# Editing a minibinder against an acyl carrier protein

The target was the acyl carrier protein from Agathobacter.

Target sequence: MSTREQLMEILEELRPDIDFENEQALIDDHIMESFDVVALVSSLADEFDITVRPKDLLPKNFNNVDAMVELIERLMEE

Starting binder sequence: SEDEEYLLNVDESQLDPDLAMLTRILIALIRIERASGGKVDPKFSLYFTSVRELAREVRRIIEAKNQ

This is the structural model for those sequences.
């Protein structure tokens, strides 16, 4: 299963009400709240065996699915 | 900690978007730790171990930008 497919499963379980494929401002428009990000980061750690560091907690990394995939793949290589 | 109390009282609307996001997440983590009575969910243990240091660093960044 691809990183994107695994991420989408996590996101759909977290917030099934959000259209993640089409949202481009999840953070900037407050569609995802701080508790959502905390839960997401925890799930990413479990699924991908990565550590999302405070320096990575930037809106540009979480505003859309493509950005999240890029972050995850970068962290998996570190 | 003194730095944690600082963050709990900061006006997030006055922060640039990057710092505001990090601050909101740290506040959420602080509140989760306090609400759990110190019983930390293993998924969050890495973040709670360093929350005091993170709060200190975020405060320094905020204060530097507000000078």
């Amino acid at each position: 299963m691809s990183t994107r497919e695994q991420l989408m499963e996590i996101l759909e379980e977290l917030r099934p009400d959000i259209d993640f494929e089409n949202e481009q401002a999840l953070i900037d428009d407050h569609i995802m709240e701080s508790f959502d990000v905390v839960a997401l980061v925890s799930s990413l750690a479990d699924e991908f065996d990565i550590t999302v560091r405070p320096k990575d907690l930037l809106p540009k990394n979480f505003n859309n699915v493509d950005a999240m995939v890029e972050l995850i793949e970068r962290l998996m290589e570190e | 900690s003194e730095d944690e109390e600082y963050l709990l009282n900061v006006d997030e609307s006055q922060l640039d978007p990057d710092l505001a996001m990090l601050t909101r997440i740290l506040i959420a983590l602080i509140r989760i730790e306090r609400a759990s009575g110190g019983k930390v969910d293993p998924k969050f243990s890495l973040y709670f171990t360093s929350v005091r240091e993170l709060a200190r660093e975020v405060r320094r960044i905020i204060e530097a930008k507000n000078q």

All structures and outcomes described here were predicted by a model, and none was measured experimentally.

## M21K

M21K, in binder helix 2, was predicted to weaken binding relative to its parent, the starting design. The methionine had nestled among target I27, V37, L57, L58, P59 and F62, and with lysine there the model could not place the binder reliably. That patch is hydrophobic, so the likely cost was burying a charge with nothing to pair it with. M21 stayed.

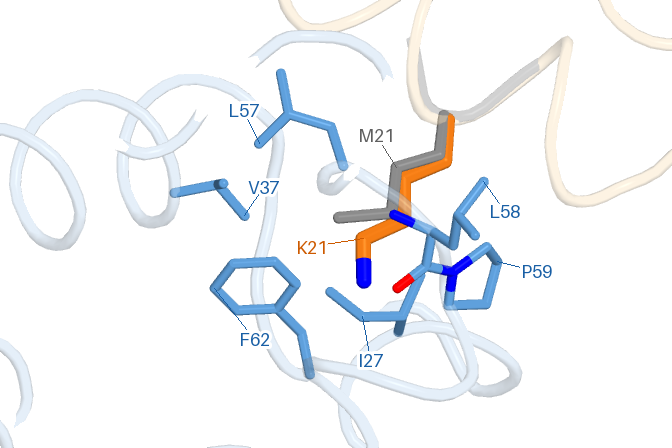
M21K laid onto the parent's pose, with the old side chain in gray, the new one in orange, and target I27, V37, L57, L58, P59 and F62 in blue. The close-ups each come from a single predicted structure, whose polar contacts are dashed; the text goes by what most predictions agree on, which may be fewer bonds.

## F44Y

F44Y, in the binder loop leading into helix 3, came out level with the parent in the prediction. Phenylalanine had rested against target V38 and S42, while tyrosine kept V38 and exchanged S42 for A39. The ring apparently did a similar job on this target helix with or without a hydroxyl, and the edit was not kept.

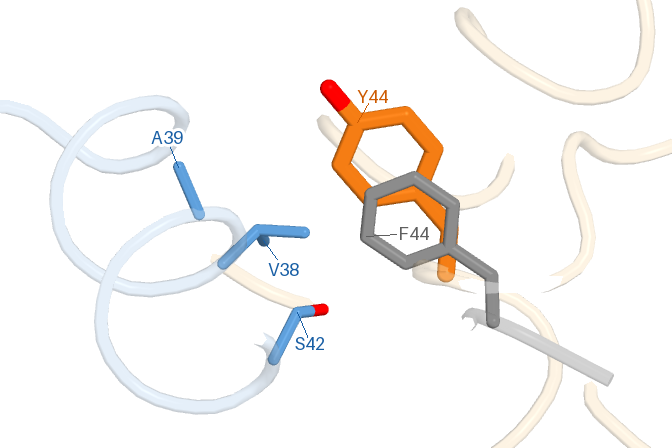
F44Y beside target V38, A39 and S42.

## L22F

With L22F in helix 2, the design was predicted to bind worse. Leucine had touched target P54 and L57, whereas the phenylalanine design had no dependable binding mode. A larger, rigid ring may have been hard to seat in this parent, although no new contacts were available to confirm that. Leucine was retained.

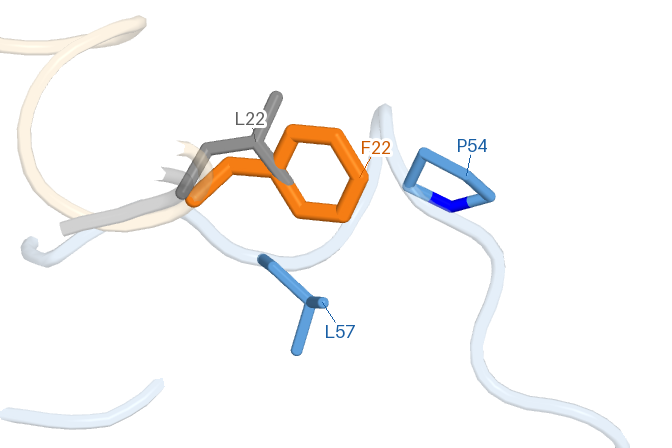
L22F with target P54 and L57.

## A28T + F44Y + L46I + E57K

The combination A28T + F44Y + L46I + E57K came out behind in the prediction. In the parent, binder A28 in helix 2 had met target F35, and binder F44 had met target V38 and S42. In binder helix 3, L46 only grazed target T51, and E57 had no consistent partner. The new design could not be positioned with confidence and was dropped. F44Y alone had been neutral, which pointed to the other edits or their combination without singling one out.

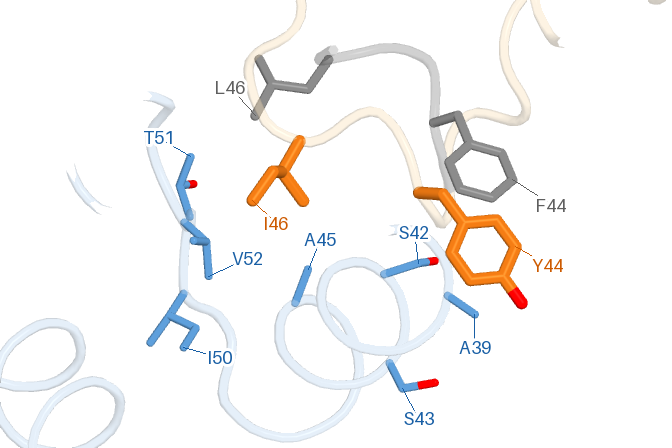
F44Y and L46I laid onto the parent's pose, near target A39, S42, S43, A45, I50, T51 and V52.

## M21F

M21F in helix 2 was predicted to strengthen binding greatly. Phenylalanine reached the same target residues as methionine, namely I27, V37, L57, L58, P59 and F62, while binder Y47 lost its contact with target V41. The gain therefore probably came from the quality of the packing. A broad aromatic ring can fill a hydrophobic hollow more completely than a flexible thioether chain, and it gives up less freedom on binding. This design became the parent.

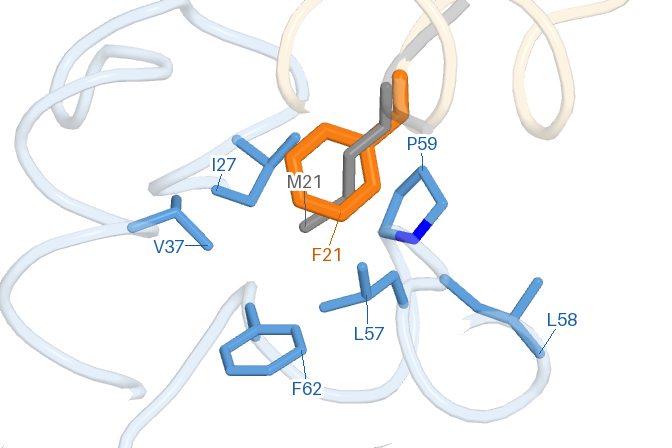
M21F among target I27, V37, L57, L58, P59 and F62.

## F21I

F21I put the design far behind its new parent in the prediction. The ring had spanned the target patch from I27 and V37 across to F62, and its replacement left the binder without a well-defined position. Hydrophobicity alone seemed insufficient: isoleucine is shorter than phenylalanine or methionine and branches next to the backbone, so it may not have reached far enough. F21 was kept.

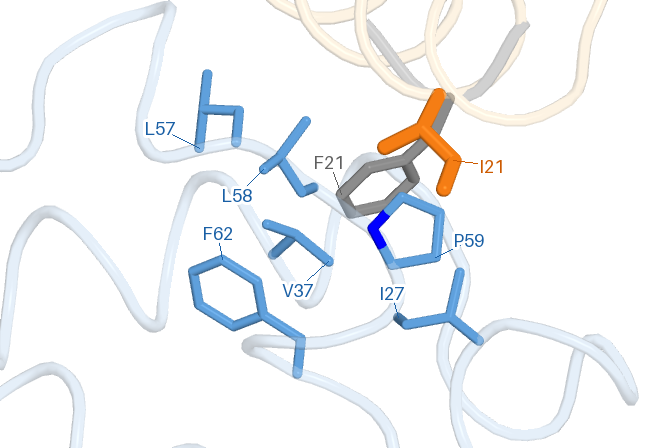
F21I laid onto the parent's pose, with target I27, V37, L57, L58, P59 and F62.

## F21A

At the same position, F21A was predicted to destabilize the complex severely. No reliable arrangement emerged once the ring lying against target L57, F62 and their neighbours was cut back to a methyl group. Alanine suits a helix well, so an unfilled hydrophobic site was a likelier explanation than damage to helix 2. The parent was unchanged.

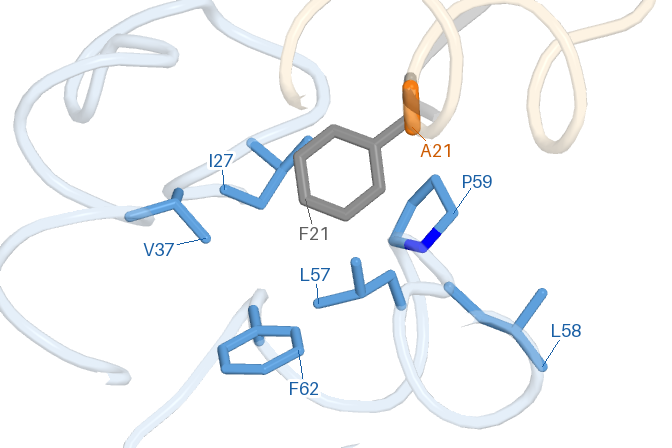
F21A overlaid on the parent's pose, with target I27, V37, L57, L58, P59 and F62.

## L22Y

L22Y, next to F21 in helix 2, came out far ahead in the prediction. In this parent leucine touched only target L57, whereas tyrosine covered both L57 and P54. Elsewhere, binder K43 gained target A45 and binder Y47 gained packing against target V52, while binder D18 lost target L58.

Why tyrosine helped where phenylalanine had hurt was not clear from the contacts, which showed no hydrogen bond for its hydroxyl. A polar tip may have suited the edge of the interface, or F21 may have changed the room available, since L22F had been tried beside M21. Y22 was carried forward.

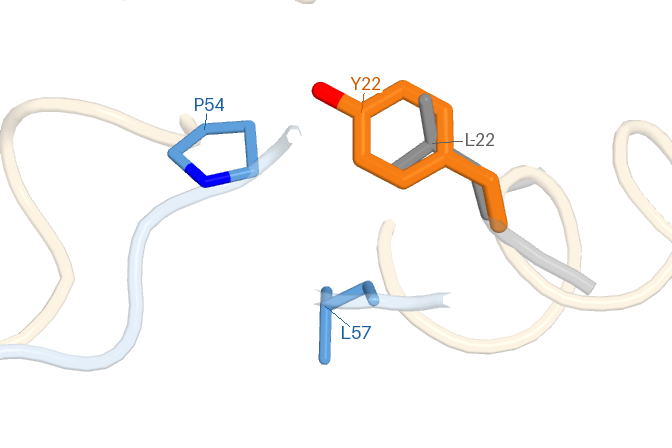
L22Y against target P54 and L57.

## L46I

The design carrying L46I in helix 3 was predicted to bind much worse. Leucine had leaned on target P54, but isoleucine met target T51 instead. Binder K43 also lost target A45, and binder F44 lost target V41. Moving the branch closer to the backbone seemed to redirect the side chain and disturb the adjoining binder loop. L46 stayed.

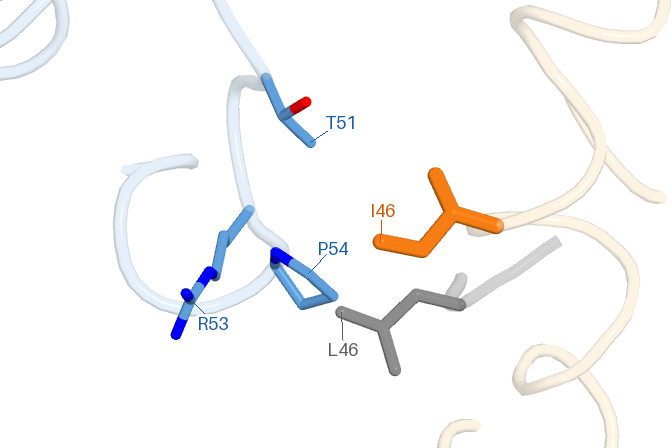
L46I with target T51, R53 and P54.

## Y47F

Y47F, which removed a hydroxyl from helix 3, was predicted to weaken binding sharply. Tyrosine had hydrogen-bonded to the backbone of target V52 while lying against V52, P54 and L57. Phenylalanine could not make that bond and sat against target A45 and T51. Binder L46 lost target P54, and binder K43 shifted its packing from target A45 to D46. Loops often leave backbone groups available for bonding, and the hydroxyl probably used one to hold the ring in place. The edit was discarded.

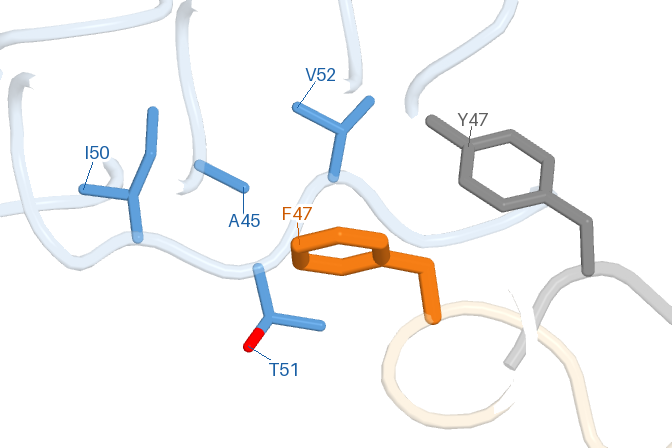
Y47F with the parent binder laid onto the new pose, showing target A45, I50, T51 and V52.

## K43Y

In the loop before helix 3, K43Y left the design far behind in the prediction. Lysine had formed a salt bridge with target D46, hydrogen-bonded to target S42, and lain along S42 and A45. Tyrosine instead touched target V41 and A45 and bonded to the backbone of target V52, a bond that binder Y47 lost. Binder I25 also lost target S34, and binder L46 lost target P54. New contacts from binder Y47 to target T51 and binder F48 to target P54 apparently could not offset the missing charge pair and the rearrangement. K43 was retained.

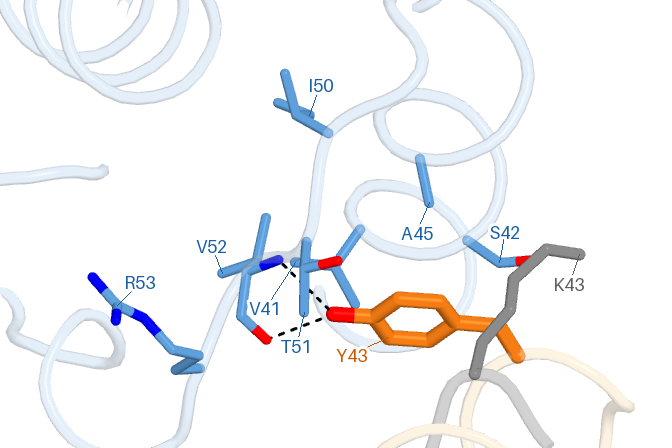
K43Y with target V41, S42, A45, I50, T51, V52 and R53.

## D18E + R24M + F44L + Y47F

Together, D18E + R24M + F44L + Y47F were predicted to destabilize the complex considerably. In binder helix 2, E18 kept the contact with target P59, and position 24 remained marginal, brushing only target S34 as methionine. The smaller L44 in the binder loop held target V38 and S42 but lost V41. Binder F47 stayed against the target loop around V52, though without the hydrogen bond, and binder K43 and L46 lost target A45 and P54, respectively. Y47F had been very costly alone and was a plausible contributor, but the other edits could not be judged separately. None was kept.

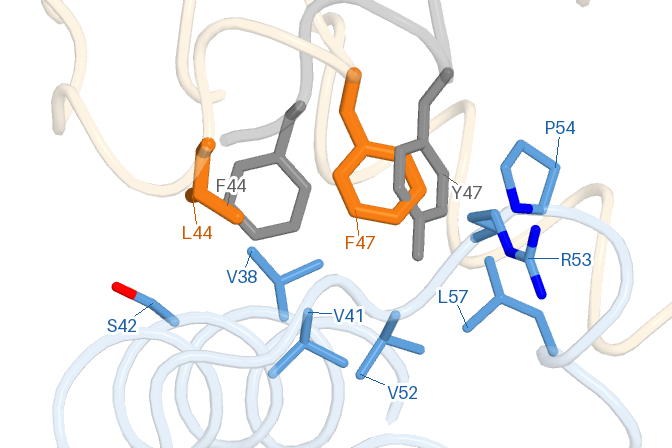
Y47F and F44L with target V38, V41, S42, V52, R53, P54 and L57.

## F21V + A28L + D41Q + F44Y

F21V + A28L + D41Q + F44Y gave a design predicted to bind far worse. In the parent, binder F21 had filled the hydrophobic patch, A28 had faced target S34 and F35, and the loop residues D41 and F44 had lain near target S42, D41 only loosely. The model found no convincing placement for the variant, and the parent stood. A short, branched valine at 21 was a natural suspect after F21I and F21A, although the other edits may have contributed.

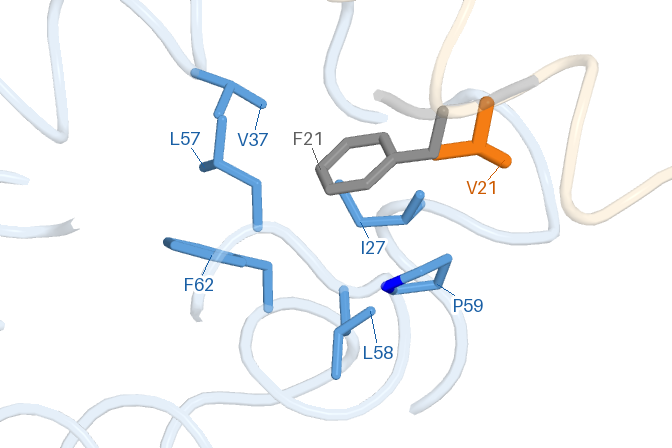
F21V laid onto the parent's pose, among target I27, V37, L57, L58, P59 and F62.

## E2P + A28V + T49E + E53D

E2P + A28V + T49E + E53D was predicted to stabilize the complex. In binder helix 2, valine kept alanine's contacts with target S34 and F35 and added V38, while binder Y47 picked up target R53. Binder position 2 in helix 1 and positions 49 and 53 in helix 3 had no persistent target contact before or after. Extra hydrophobic packing by V28 was the most visible explanation, but it was never tested alone, and the other edits could have acted through the fold or overall charge. All four passed into the new parent.

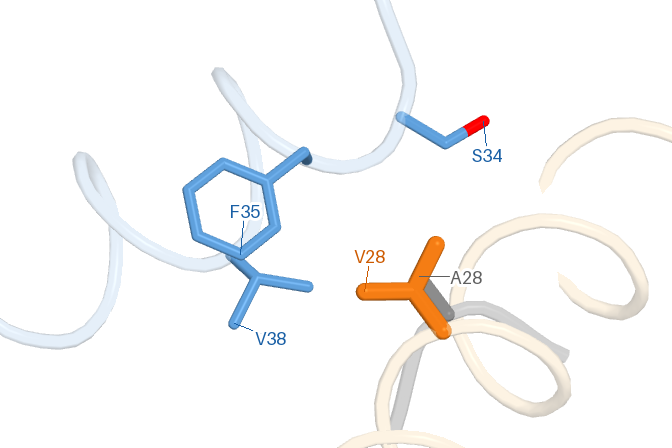
A28V beside target S34, F35 and V38.

## F21N + Y22F + I32L + L46E

With F21N + Y22F + I32L + L46E, the design came out far behind in the prediction. Binder F21 had occupied the hydrophobic patch, Y22 had covered target P54 and L57, I32 had met target F35, and L46 had met target P54. Afterwards the binder's position was uncertain. Placing an amide at 21 and a carboxylate at 46 against nonpolar surfaces was probably costly, though the effects could not be separated. The set was dropped.

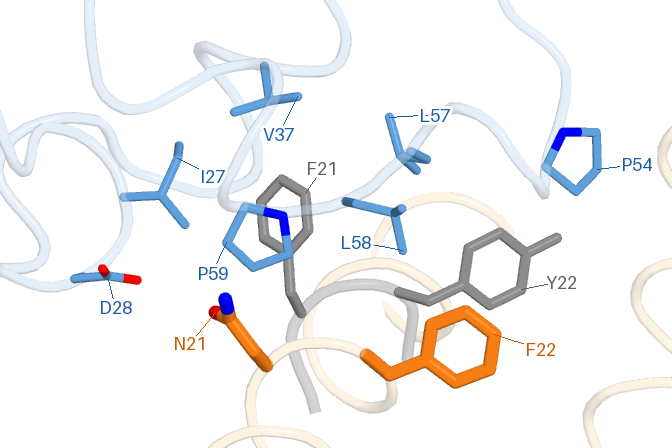
F21N and Y22F laid onto the parent's pose, with target I27, D28, V37, P54, L57, L58 and P59.

## D18L

D18L, near the start of helix 2, was predicted to weaken binding greatly. Aspartate had touched only target P59, yet the leucine design had no trustworthy placement, a loss that this contact hardly explained. Aspartate is often favorable in the first turn of a helix, so it may have supported the segment presenting binder F21 and Y22. D18 stayed.

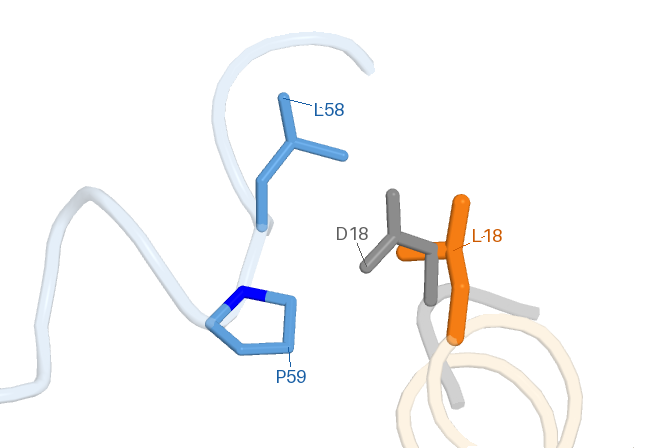
D18L next to target L58 and P59.

## Y22P

Y22P in helix 2 produced a design predicted to bind much worse. Tyrosine had covered target P54 and L57, whereas proline only skimmed L57. Binder S50 gained target P54, but binder D18, K43 and F44 lost target P59, A45 and V41, respectively. Proline removed both the ring and a backbone amide hydrogen, so lost packing may have been compounded by a distorted helix. The edit was not kept.

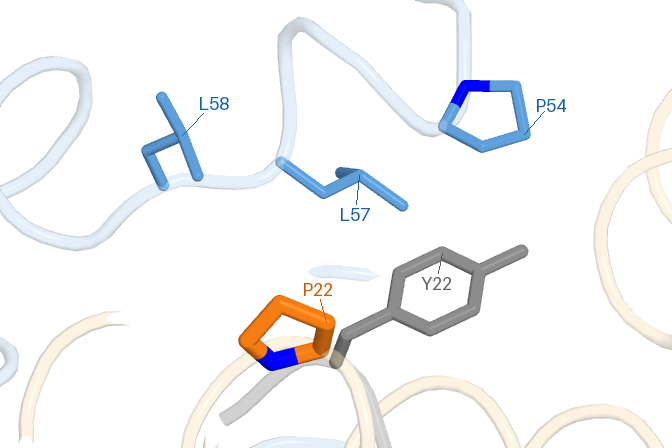
Y22P with target P54, L57 and L58.

## M21F + L22Y + E2P + A28V + T49E + E53D

The best design of the run carried M21F + L22Y + E2P + A28V + T49E + E53D. It came out far ahead of the starting binder in the prediction, with a confidently modelled interface.

Final binder sequence: SPDEEYLLNVDESQLDPDLAFYTRILIVLIRIERASGGKVDPKFSLYFESVRDLAREVRRIIEAKNQ

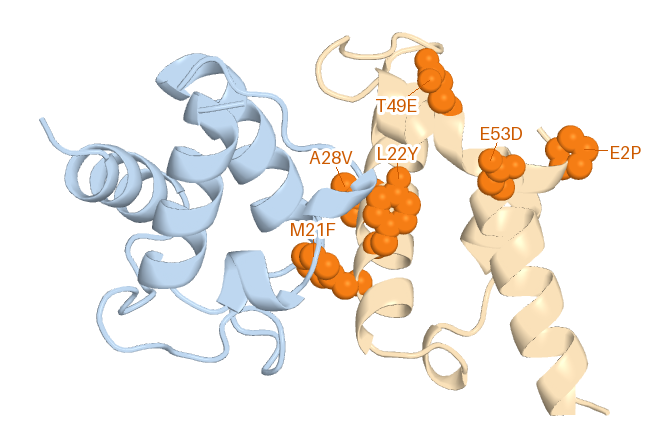
The whole final complex, with the target in pale blue, the binder in pale orange, and side chains that differ from the start as orange spheres.

## What this target wants from a binder

The predictions favored a helix that presented a large hydrophobic side chain to target I27, V37, L57, L58, P59 and F62. At binder position 21, phenylalanine did best, methionine was workable, and short, beta-branched or charged replacements fared poorly. Beside F21, tyrosine was preferred at 22, over target P54 and L57. Binder I25, V28, L29 and I32 continued the nonpolar face along the target helix from S34 to V38, although their support came from contacts and, for V28, a combined edit.

The binder loop and helix 3 did best with specific polar partners: lysine at 43 for target S42 and D46, and tyrosine at 47 for the backbone of target V52. Around them, the predictions favored leucine at 46 against target P54 and accepted either phenylalanine or, in the starting design, tyrosine at 44.

The changes to avoid, by these predictions, were shrinking or charging position 21, giving up the K43 salt bridge or Y47 hydroxyl, placing proline at 22, and replacing D18 with leucine. Even edits as conservative as L46I and Y47F were predicted to weaken binding greatly, so exact shape and hydrogen bonding appeared to matter alongside hydrophobicity.